# Editing a minibinder against an RrF2 family regulator

Our target was an RrF2 family transcriptional regulator from Edaphobacter, possibly one domain of it: MSLRVLAVLATEPDAMHTSAAIAEALKESAVMVRRTFLLLHKAGLIVQRKGPNGGAKLKVPAKQIGLGDVFDAAAGEWLAVEDKALAGLMKKVRDDAVAAMNEHSLAGVVKRLKKA

Our starting binder had 80 residues: GLYNYSKEDVEQFLNGMKELMEKYGMPDPSYYSYVMEKSAENDYDELFKSIKKRFPVSESNILKFLDDLKVDFEYTFGNQ

A model of the two together, with the target as the first chain:
Amino acid sequence: MSLRVLAVLATEPDAMHTSAAIAEALKESAVMVRRTFLLLHKAGLIVQRKGPNGGAKLKVPAKQIGLGDVFDAAAGEWLAVEDKALAGLMKKVRDDAVAAMNEHSLAGVVKRLKKA
Amino acid sequence: GLYNYSKEDVEQFLNGMKELMEKYGMPDPSYYSYVMEKSAENDYDELFKSIKKRFPVSESNILKFLDDLKVDFEYTFGNQ
Repeated sequence: MSLRVLAVLATEPDAMHTSAAIAEALKESAVMVRRTFLLLHKAGLIVQRKGPNGGAKLKVPAKQIGLGDVFDAAAGEWLAVEDKALAGLMKKVRDDAVAAMNEHSLAGVVKRLKKA
Repeated sequence: GLYNYSKEDVEQFLNGMKELMEKYGMPDPSYYSYVMEKSAENDYDELFKSIKKRFPVSESNILKFLDDLKVDFEYTFGNQ
């Protein structure tokens, strides 16, 4: 859901988008869109104002947002392990995966969606 | 109470609450006022007990419903 929400914000990056407008555009739950807004705000990807006159917009231009940033924001502590001997290795694997995904931007995603 | 909040905020939360109750198999209009009251009082323990008595919903799903409801309450009525 996070990538789909961000793609809508990127289509009009200067406007605040209400959770109701995003929910209608995606045919999704307004409650779940608001939960997604909290997730993306915590990750530093959006700015938001709460309440019925509020909404969200991208914090930085879409071309500065990598797909690794989006995945990392949505997935939480993915590939994390409790074994201390392996924790450092798995962190390096996560960092390498994020770097690889970040070769593709949200702007590139929006461009592909416009051609589809 | 909800006297400190705008009518628009209350309507947004109420609509979200109805959506969540339908999602978790508890569409009961006669119960909406009670859920609103307990959300405003932050009394989710009493709400858990009441839902458990009233609806044939698993404890796991009640907890998921209450988490979604609590998050949306804080989103709607939390400080800007």

The site on the target combined a helical stretch, carrying Val31, Met32, Arg34, Arg35, Phe37 and Leu38, with short strands and a loop running through Lys50, Gly51 and Pro52. It offered positive charges alongside nonpolar patches, and the binder met it mainly with helices 1 and 4.

Nobody measured binding here: every structure and outcome came from computational prediction. Each mutant was built on the best design so far, the current lead, and compared with it. All edits were to the binder.

## 1. Positions 74 and 80

We began with leucine in place of Glu74 and proline in place of Gln80, and the predicted effect on binding was strongly unfavorable. Glu74, in helix 4, had grazed the target's Lys50, while Gln80, the last residue, had rested against it. The mutant had no reliable placement. Removing polar groups beside that lysine may have hurt, but we could not separate the edits.

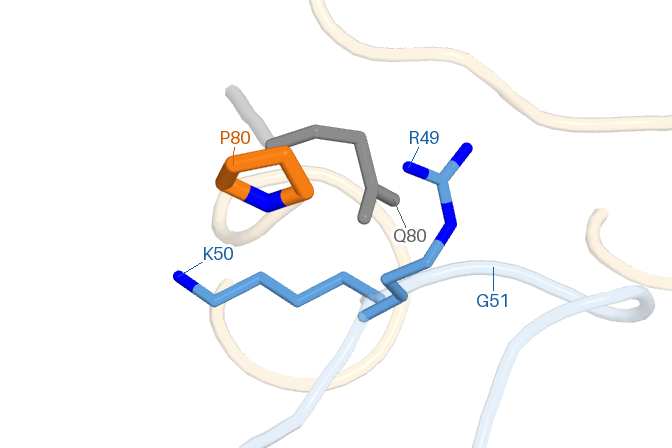
Proline in place of Gln80, overlaid on the lead's pose near target Arg49, Lys50 and Gly51, with the old side chain gray, the new one orange and the target blue. These views use one predicted model apiece and draw its polar contacts as dashes; only those that persist from model to model count as bonds in the text.

## 2. Positions 8 and 75

Arginine in place of Glu8, with tryptophan in place of Tyr75, was predicted to be affinity-reducing. Glu8, in helix 1, had touched the target's Pro52, and Tyr75, in helix 4, had nestled among Arg34, Phe37, Leu38 and Lys50. The new arrangement was uncertain. A larger ring may have fitted poorly, or the added positive charge may have been unwelcome.

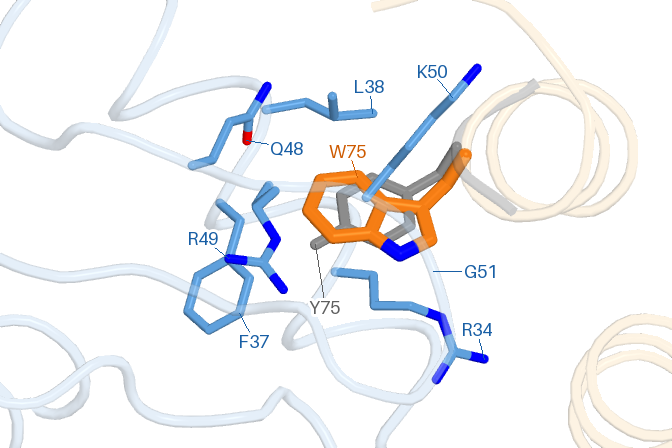
Tryptophan in place of Tyr75, among target residues including Arg34, Phe37, Leu38 and Lys50.

## 3. Positions 19 and 68

The binder next received aspartate in place of Glu19 and valine in place of Asp68. What followed was a large predicted impairment of binding. Glu19, in helix 1, had hydrogen-bonded to the target's Ser29, and Asp68, in helix 4, had formed a salt bridge with Arg35. One edit shortened an acid and the other removed one, and no dependable complex emerged.

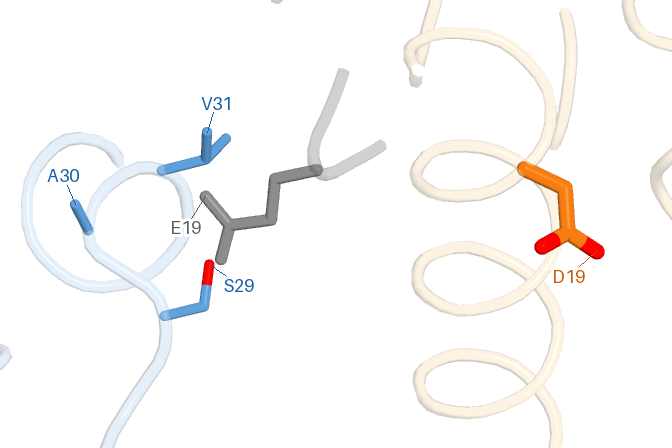
Aspartate in place of Glu19, overlaid on the lead's pose beside target Ser29, Ala30 and Val31.

## 4. Positions 9 and 80

With serine in place of Asp9 and glutamate in place of Gln80, we got no real shift in predicted binding. Asp9, in helix 1, had leaned on the target's Pro52, and Gln80 on Lys50. Their replacements only brushed those partners, suggesting that neither original contact carried much weight. We kept the starting design.

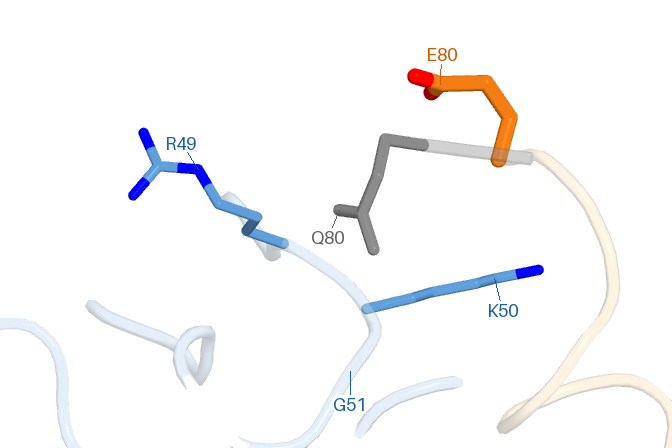
Glutamate in place of Gln80, near target Arg49, Lys50 and Gly51.

## 5. Positions 8 and 12

Arginine in place of Glu8, now with asparagine in place of Gln12, was strongly unfavorable in the prediction. These helix 1 residues had lain against the target's Pro52 and Arg34, respectively, and the mutant could not be placed with confidence. Both mutants carrying Arg8 had lost ground, which cast suspicion on a positive charge facing this basic site, although it was never tested alone.

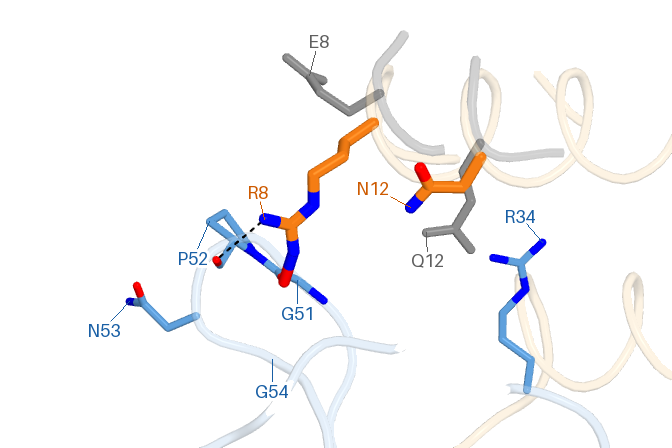
Asparagine in place of Gln12 and arginine in place of Glu8, near target Arg34, Pro52 and Asn53.

## 6. Positions 68 and 71

We classed glutamine in place of Asp68, with leucine in place of Val71, as sharply affinity-reducing by prediction. Both helix 4 residues had engaged the target's Arg35, the aspartate through charge and the valine through nonpolar contact. The mutant's binding mode was unresolved. Neutralizing one neighbor while enlarging the other may have disturbed the fit around that arginine.

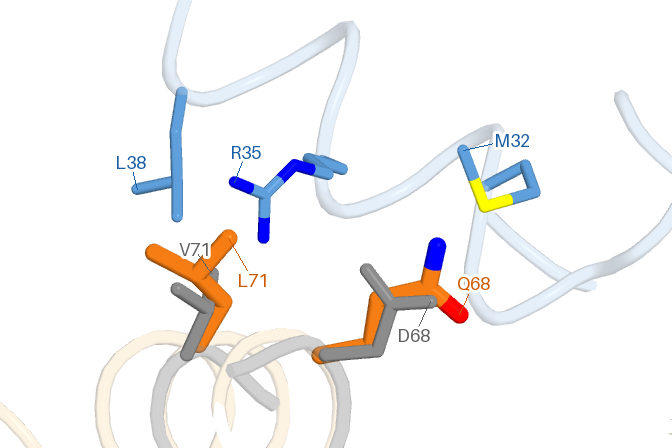
Glutamine in place of Asp68 and leucine in place of Val71, overlaid on the lead's pose by target Met32, Arg35 and Leu38.

## 7. Positions 68 and 72

We changed the binder with glutamate in place of Asp68 and phenylalanine in place of Asp72, and severe impairment of modelled binding followed. Asp68 had paired with the target's Arg35. Asp72, a turn further along helix 4, had paired with Arg34 and touched Val31. No convincing pose remained. Glutamate retained its charge, whereas phenylalanine could not form a salt bridge, perhaps the costlier change.

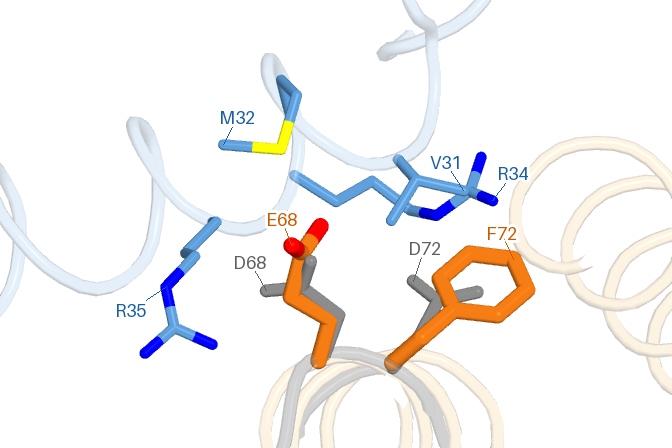
Phenylalanine in place of Asp72 and glutamate in place of Asp68, overlaid on the lead's pose by target Val31, Arg34 and Arg35.

## 8. Positions 68 and 75

Introducing serine in place of Asp68 and phenylalanine in place of Tyr75 gave a steep decline in predicted binding. Serine removed an acid from the target's Arg35. Phenylalanine kept the ring that had sat against Phe37 and Leu38, but lacked the hydroxyl. Without a trustworthy pose, we could not say which loss mattered more.

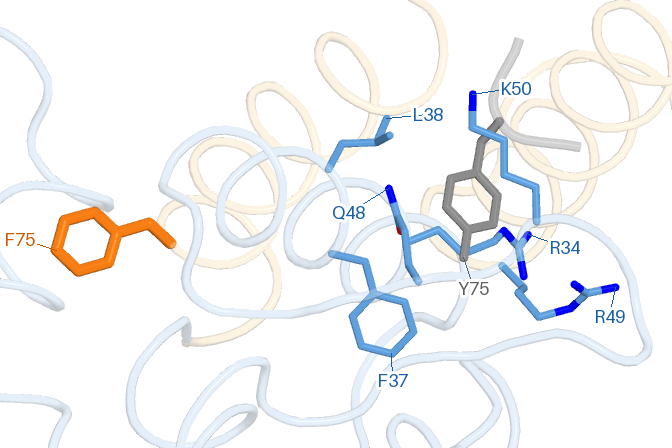
Phenylalanine in place of Tyr75, overlaid on the lead's pose among target Arg34, Phe37, Leu38 and Lys50.

## 9. Positions 19 and 72

For lysine in place of Glu19 and glutamate in place of Asp72, the computed verdict was strongly unfavorable. The first edit reversed the charge beside the target's Ser29, and the second lengthened the acid facing Arg34. The docking became uncertain. Charge reversal was the more drastic chemistry, so the lysine was a plausible, unproven culprit.

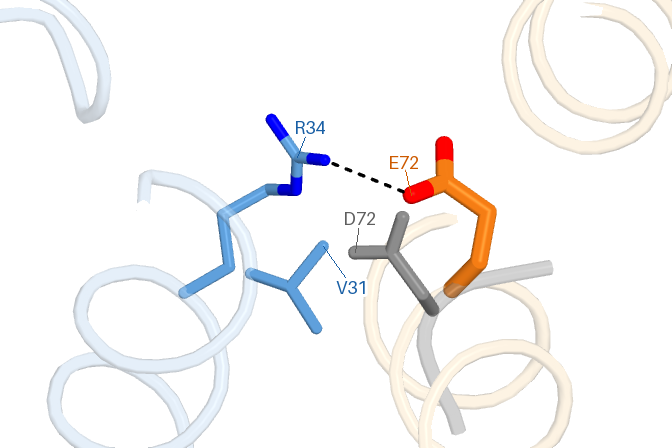
Glutamate in place of Asp72, beside target Val31 and Arg34.

## 10. Positions 71 and 72

Threonine in place of Val71, with asparagine in place of Asp72, came out as strongly affinity-reducing in the model. Both edits roughly preserved shape, but one put a hydroxyl where valine had met the target's Arg35, and the other neutralized Arg34's partner. No firm pose was found, hinting that shape alone was insufficient here. The starting design remained the current lead.

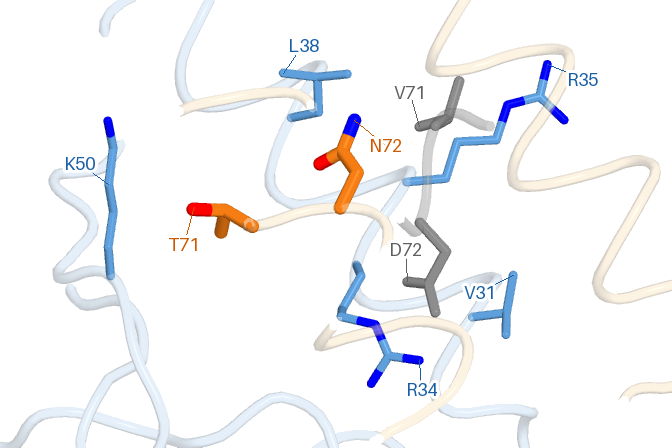
Asparagine in place of Asp72 and threonine in place of Val71, near target Val31, Arg34, Arg35 and Leu38.

## 11. Positions 12 and 23

Next the binder took phenylalanine in place of Gln12 and methionine in place of Lys23. What followed was a large enhancement of predicted binding. Gln12 had touched only the target's Arg34, whereas the ring reached both Arg34 and Pro52. Further along helix 1, Lys23 had merely skimmed the target's Met32, and methionine settled against it.

Elsewhere, the binder's Glu8 gained a hydrogen bond to Asn53. Its Tyr75 left Phe37 but bonded to the backbones of Arg49 and Gly51, the latter through its own backbone. Aromatic rings sit well against proline and arginine, and methionine suits a nonpolar neighbor, so either edit could have helped. We carried both forward in the current lead.

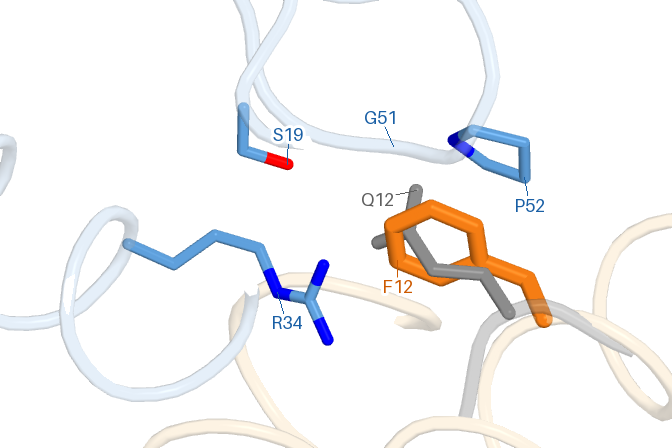
Phenylalanine in place of Gln12, with target Arg34, Gly51 and Pro52.

## 12. Positions 16 and 79

With serine in place of Gly16 and proline in place of Asn79, we got a decline in predicted binding. Gly16, in helix 1, had lightly touched the target's Val31 and Arg34, and serine hydrogen-bonded to Arg34. In the tail, a glancing contact with Lys50 became a hydrogen bond from the proline's backbone. The binder's Val71 gained Leu38, while Asp68 lost Met32. These contacts did not explain the decline.

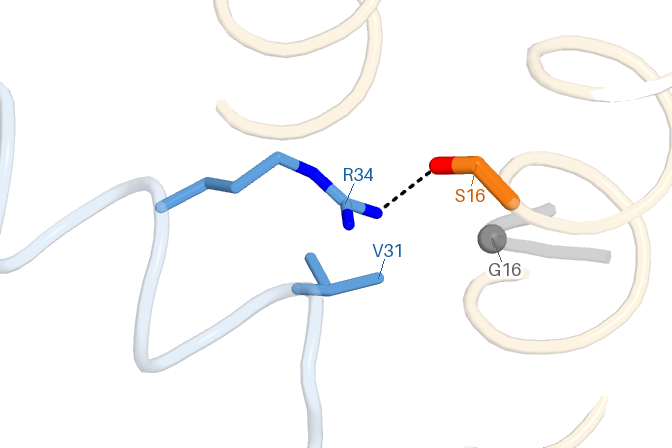
Serine in place of Gly16, beside target Val31 and Arg34.

## 13. Positions 9 and 72

Glutamine in place of Asp9, with glutamate in place of Asp72, was favorable for predicted binding. Gln9 maintained the contact with the target's Pro52, and Glu72 kept the Arg34 salt bridge while giving up Val31. The binder's Val71 reached Leu38 and Tyr75 regained Phe37, although Asp68's contact with Met32 and Tyr75's packing against Gly51 were lost.

The longer acid may have let helix 4 settle differently, but neither edit was isolated. Glu72 had also appeared in mutant 9, with another partner and on an earlier lead, so that setback could not be blamed on glutamate alone. Both edits joined the current lead.

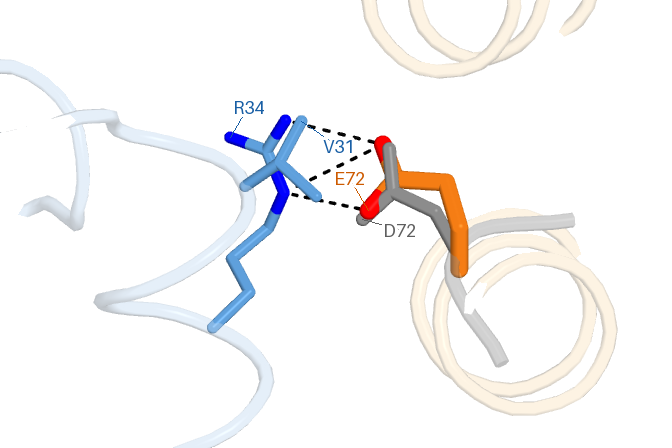
Glutamate in place of Asp72, with target Val31 and Arg34.

## 14. Positions 71 and 72

Arginine in place of Val71, with leucine in place of Glu72, was predicted to be strongly affinity-reducing. Val71 had lain against the target's Arg35 and Leu38, and Glu72 had paired with Arg34. The mutant found no credible seat. Adding a positive charge and removing a negative one beside two arginines probably worked against it.

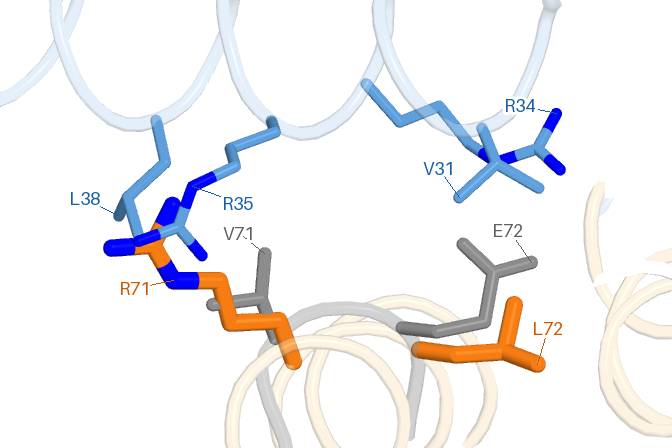
Arginine in place of Val71 and leucine in place of Glu72, overlaid on the lead's pose by target Arg34, Arg35 and Leu38.

## 15. Positions 60 and 71

We gave the binder lysine in place of Ser60 and histidine in place of Val71, with no net effect on computed binding. Position 60, in helix 4, made no lasting target contact either way. Histidine kept valine's contacts with the target's Arg35 and Leu38 and added Arg34, while the binder's Asp67 gained a backbone hydrogen bond to Arg35. Extra contacts brought no advantage, and the lead stood.

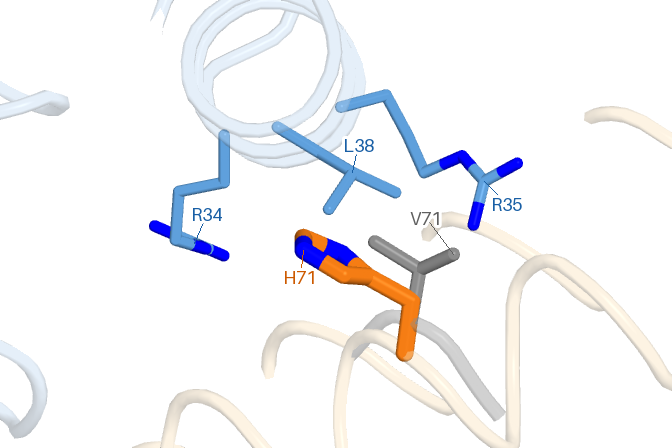
Histidine in place of Val71, against target Arg34, Arg35 and Leu38.

## 16. Positions 68 and 70

Introducing leucine in place of Asp68 and arginine in place of Lys70 left predicted binding essentially unshifted. Position 70, in helix 4, had no persistent partner before or after. Leucine lay against the target's Met32 and Arg35, but the salt bridges from both Asp68 and Asp67 to Arg35 disappeared. Nonpolar contact may have compensated, so an acid at 68 appeared dispensable in this background. We kept neither edit.

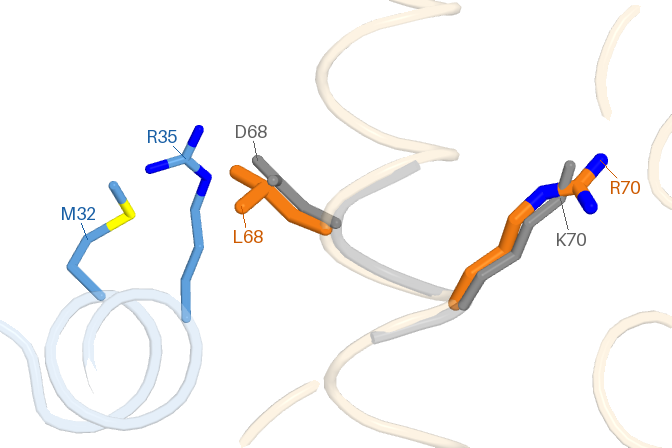
Leucine in place of Asp68 and arginine in place of Lys70, with target Met32 and Arg35.

## 17. Positions 16 and 71

Serine in place of Gly16, with histidine in place of Val71, was unfavorable in the model. Serine again bonded to the target's Arg34, and histidine again touched Arg34, Arg35 and Leu38. However, the binder's Glu74 and Asn79 lost their polar links to Lys50, and Tyr75 traded Phe37 for Gly51. Histidine had been tolerated in mutant 15, while both serine mutants declined, suggesting that glycine's small size mattered.

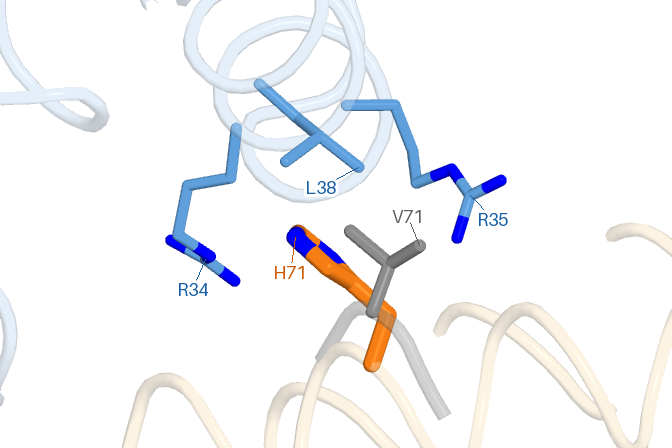
Histidine in place of Val71, beside target Arg34, Arg35 and Leu38.

## 18. Positions 19 and 71

Asparagine in place of Glu19, with isoleucine in place of Val71, was affinity-neutral by prediction. Asparagine lost the hydrogen bond to the target's Ser29 and only brushed Val31, while isoleucine preserved the contacts with Arg35 and Leu38. The binder's Glu72 pressed against Arg34, and Asp67 lost its bridge to Arg35. The Ser29 bond seemed expendable here, and the lead was unchanged.

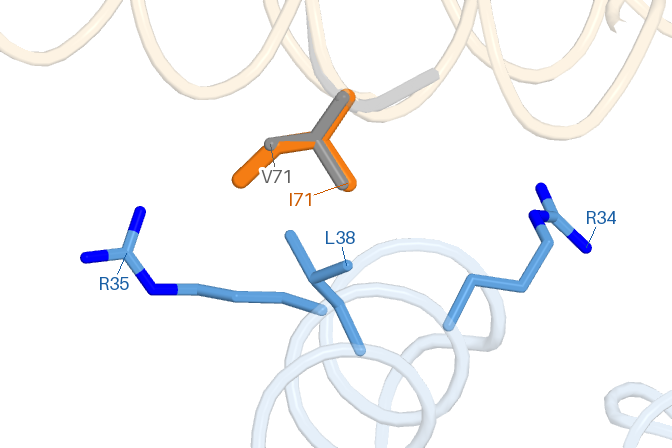
Isoleucine in place of Val71, against target Arg34, Arg35 and Leu38.

## What the predictions favored

The best design was mutant 13, carrying Gln9, Phe12, Met23 and Glu72. Its interface was confidently modelled, and its predicted binding was far better than that of the starting design.

Its sequence was: GLYNYSKEQVEFFLNGMKELMEMYGMPDPSYYSYVMEKSAENDYDELFKSIKKRFPVSESNILKFLDDLKVEFEYTFGNQ

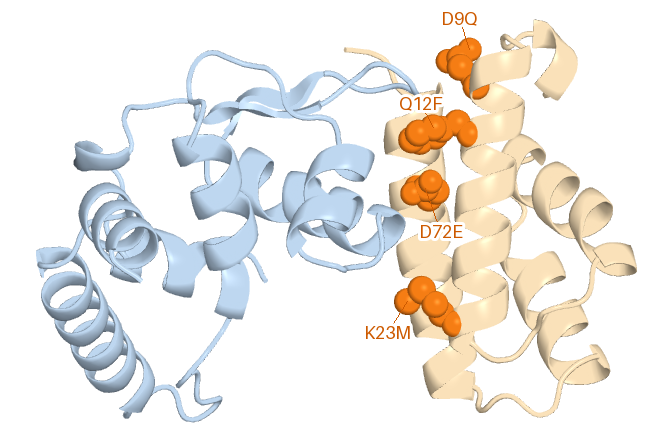
The final complex, with the target pale blue, the binder pale orange and side chains that differ from the start as orange spheres.

On binder helix 1, the predictions favored an aromatic ring at 12, spanning the target's Arg34 and Pro52, together with a nonpolar side chain at 23 against Met32. Leu20 covered Val31, Glu8 bonded to Asn53, and glycine seemed preferable to serine at 16.

On helix 4, they favored an acid at 72 facing the target's Arg34, since every mutant without one fared far worse. Tyrosine at 75 combined ring contacts with hydrogen bonds to the target's backbone, and neither mutant replacing it held up. Asp67 and Asp68 paired with Arg35, although leucine at 68 was tolerated in the improved lead. Position 71 accepted valine, isoleucine or histidine against Arg35 and Leu38, while Glu74 and the tail engaged Lys50.

With every edit tested in a pair, single-position rules remained inferences. The predictions argued against positive charge at binder positions 8, 19 and 71, and against adding hydrogen bonds for their own sake. They favored covering the target's exposed nonpolar patches while keeping an acid beside Arg34.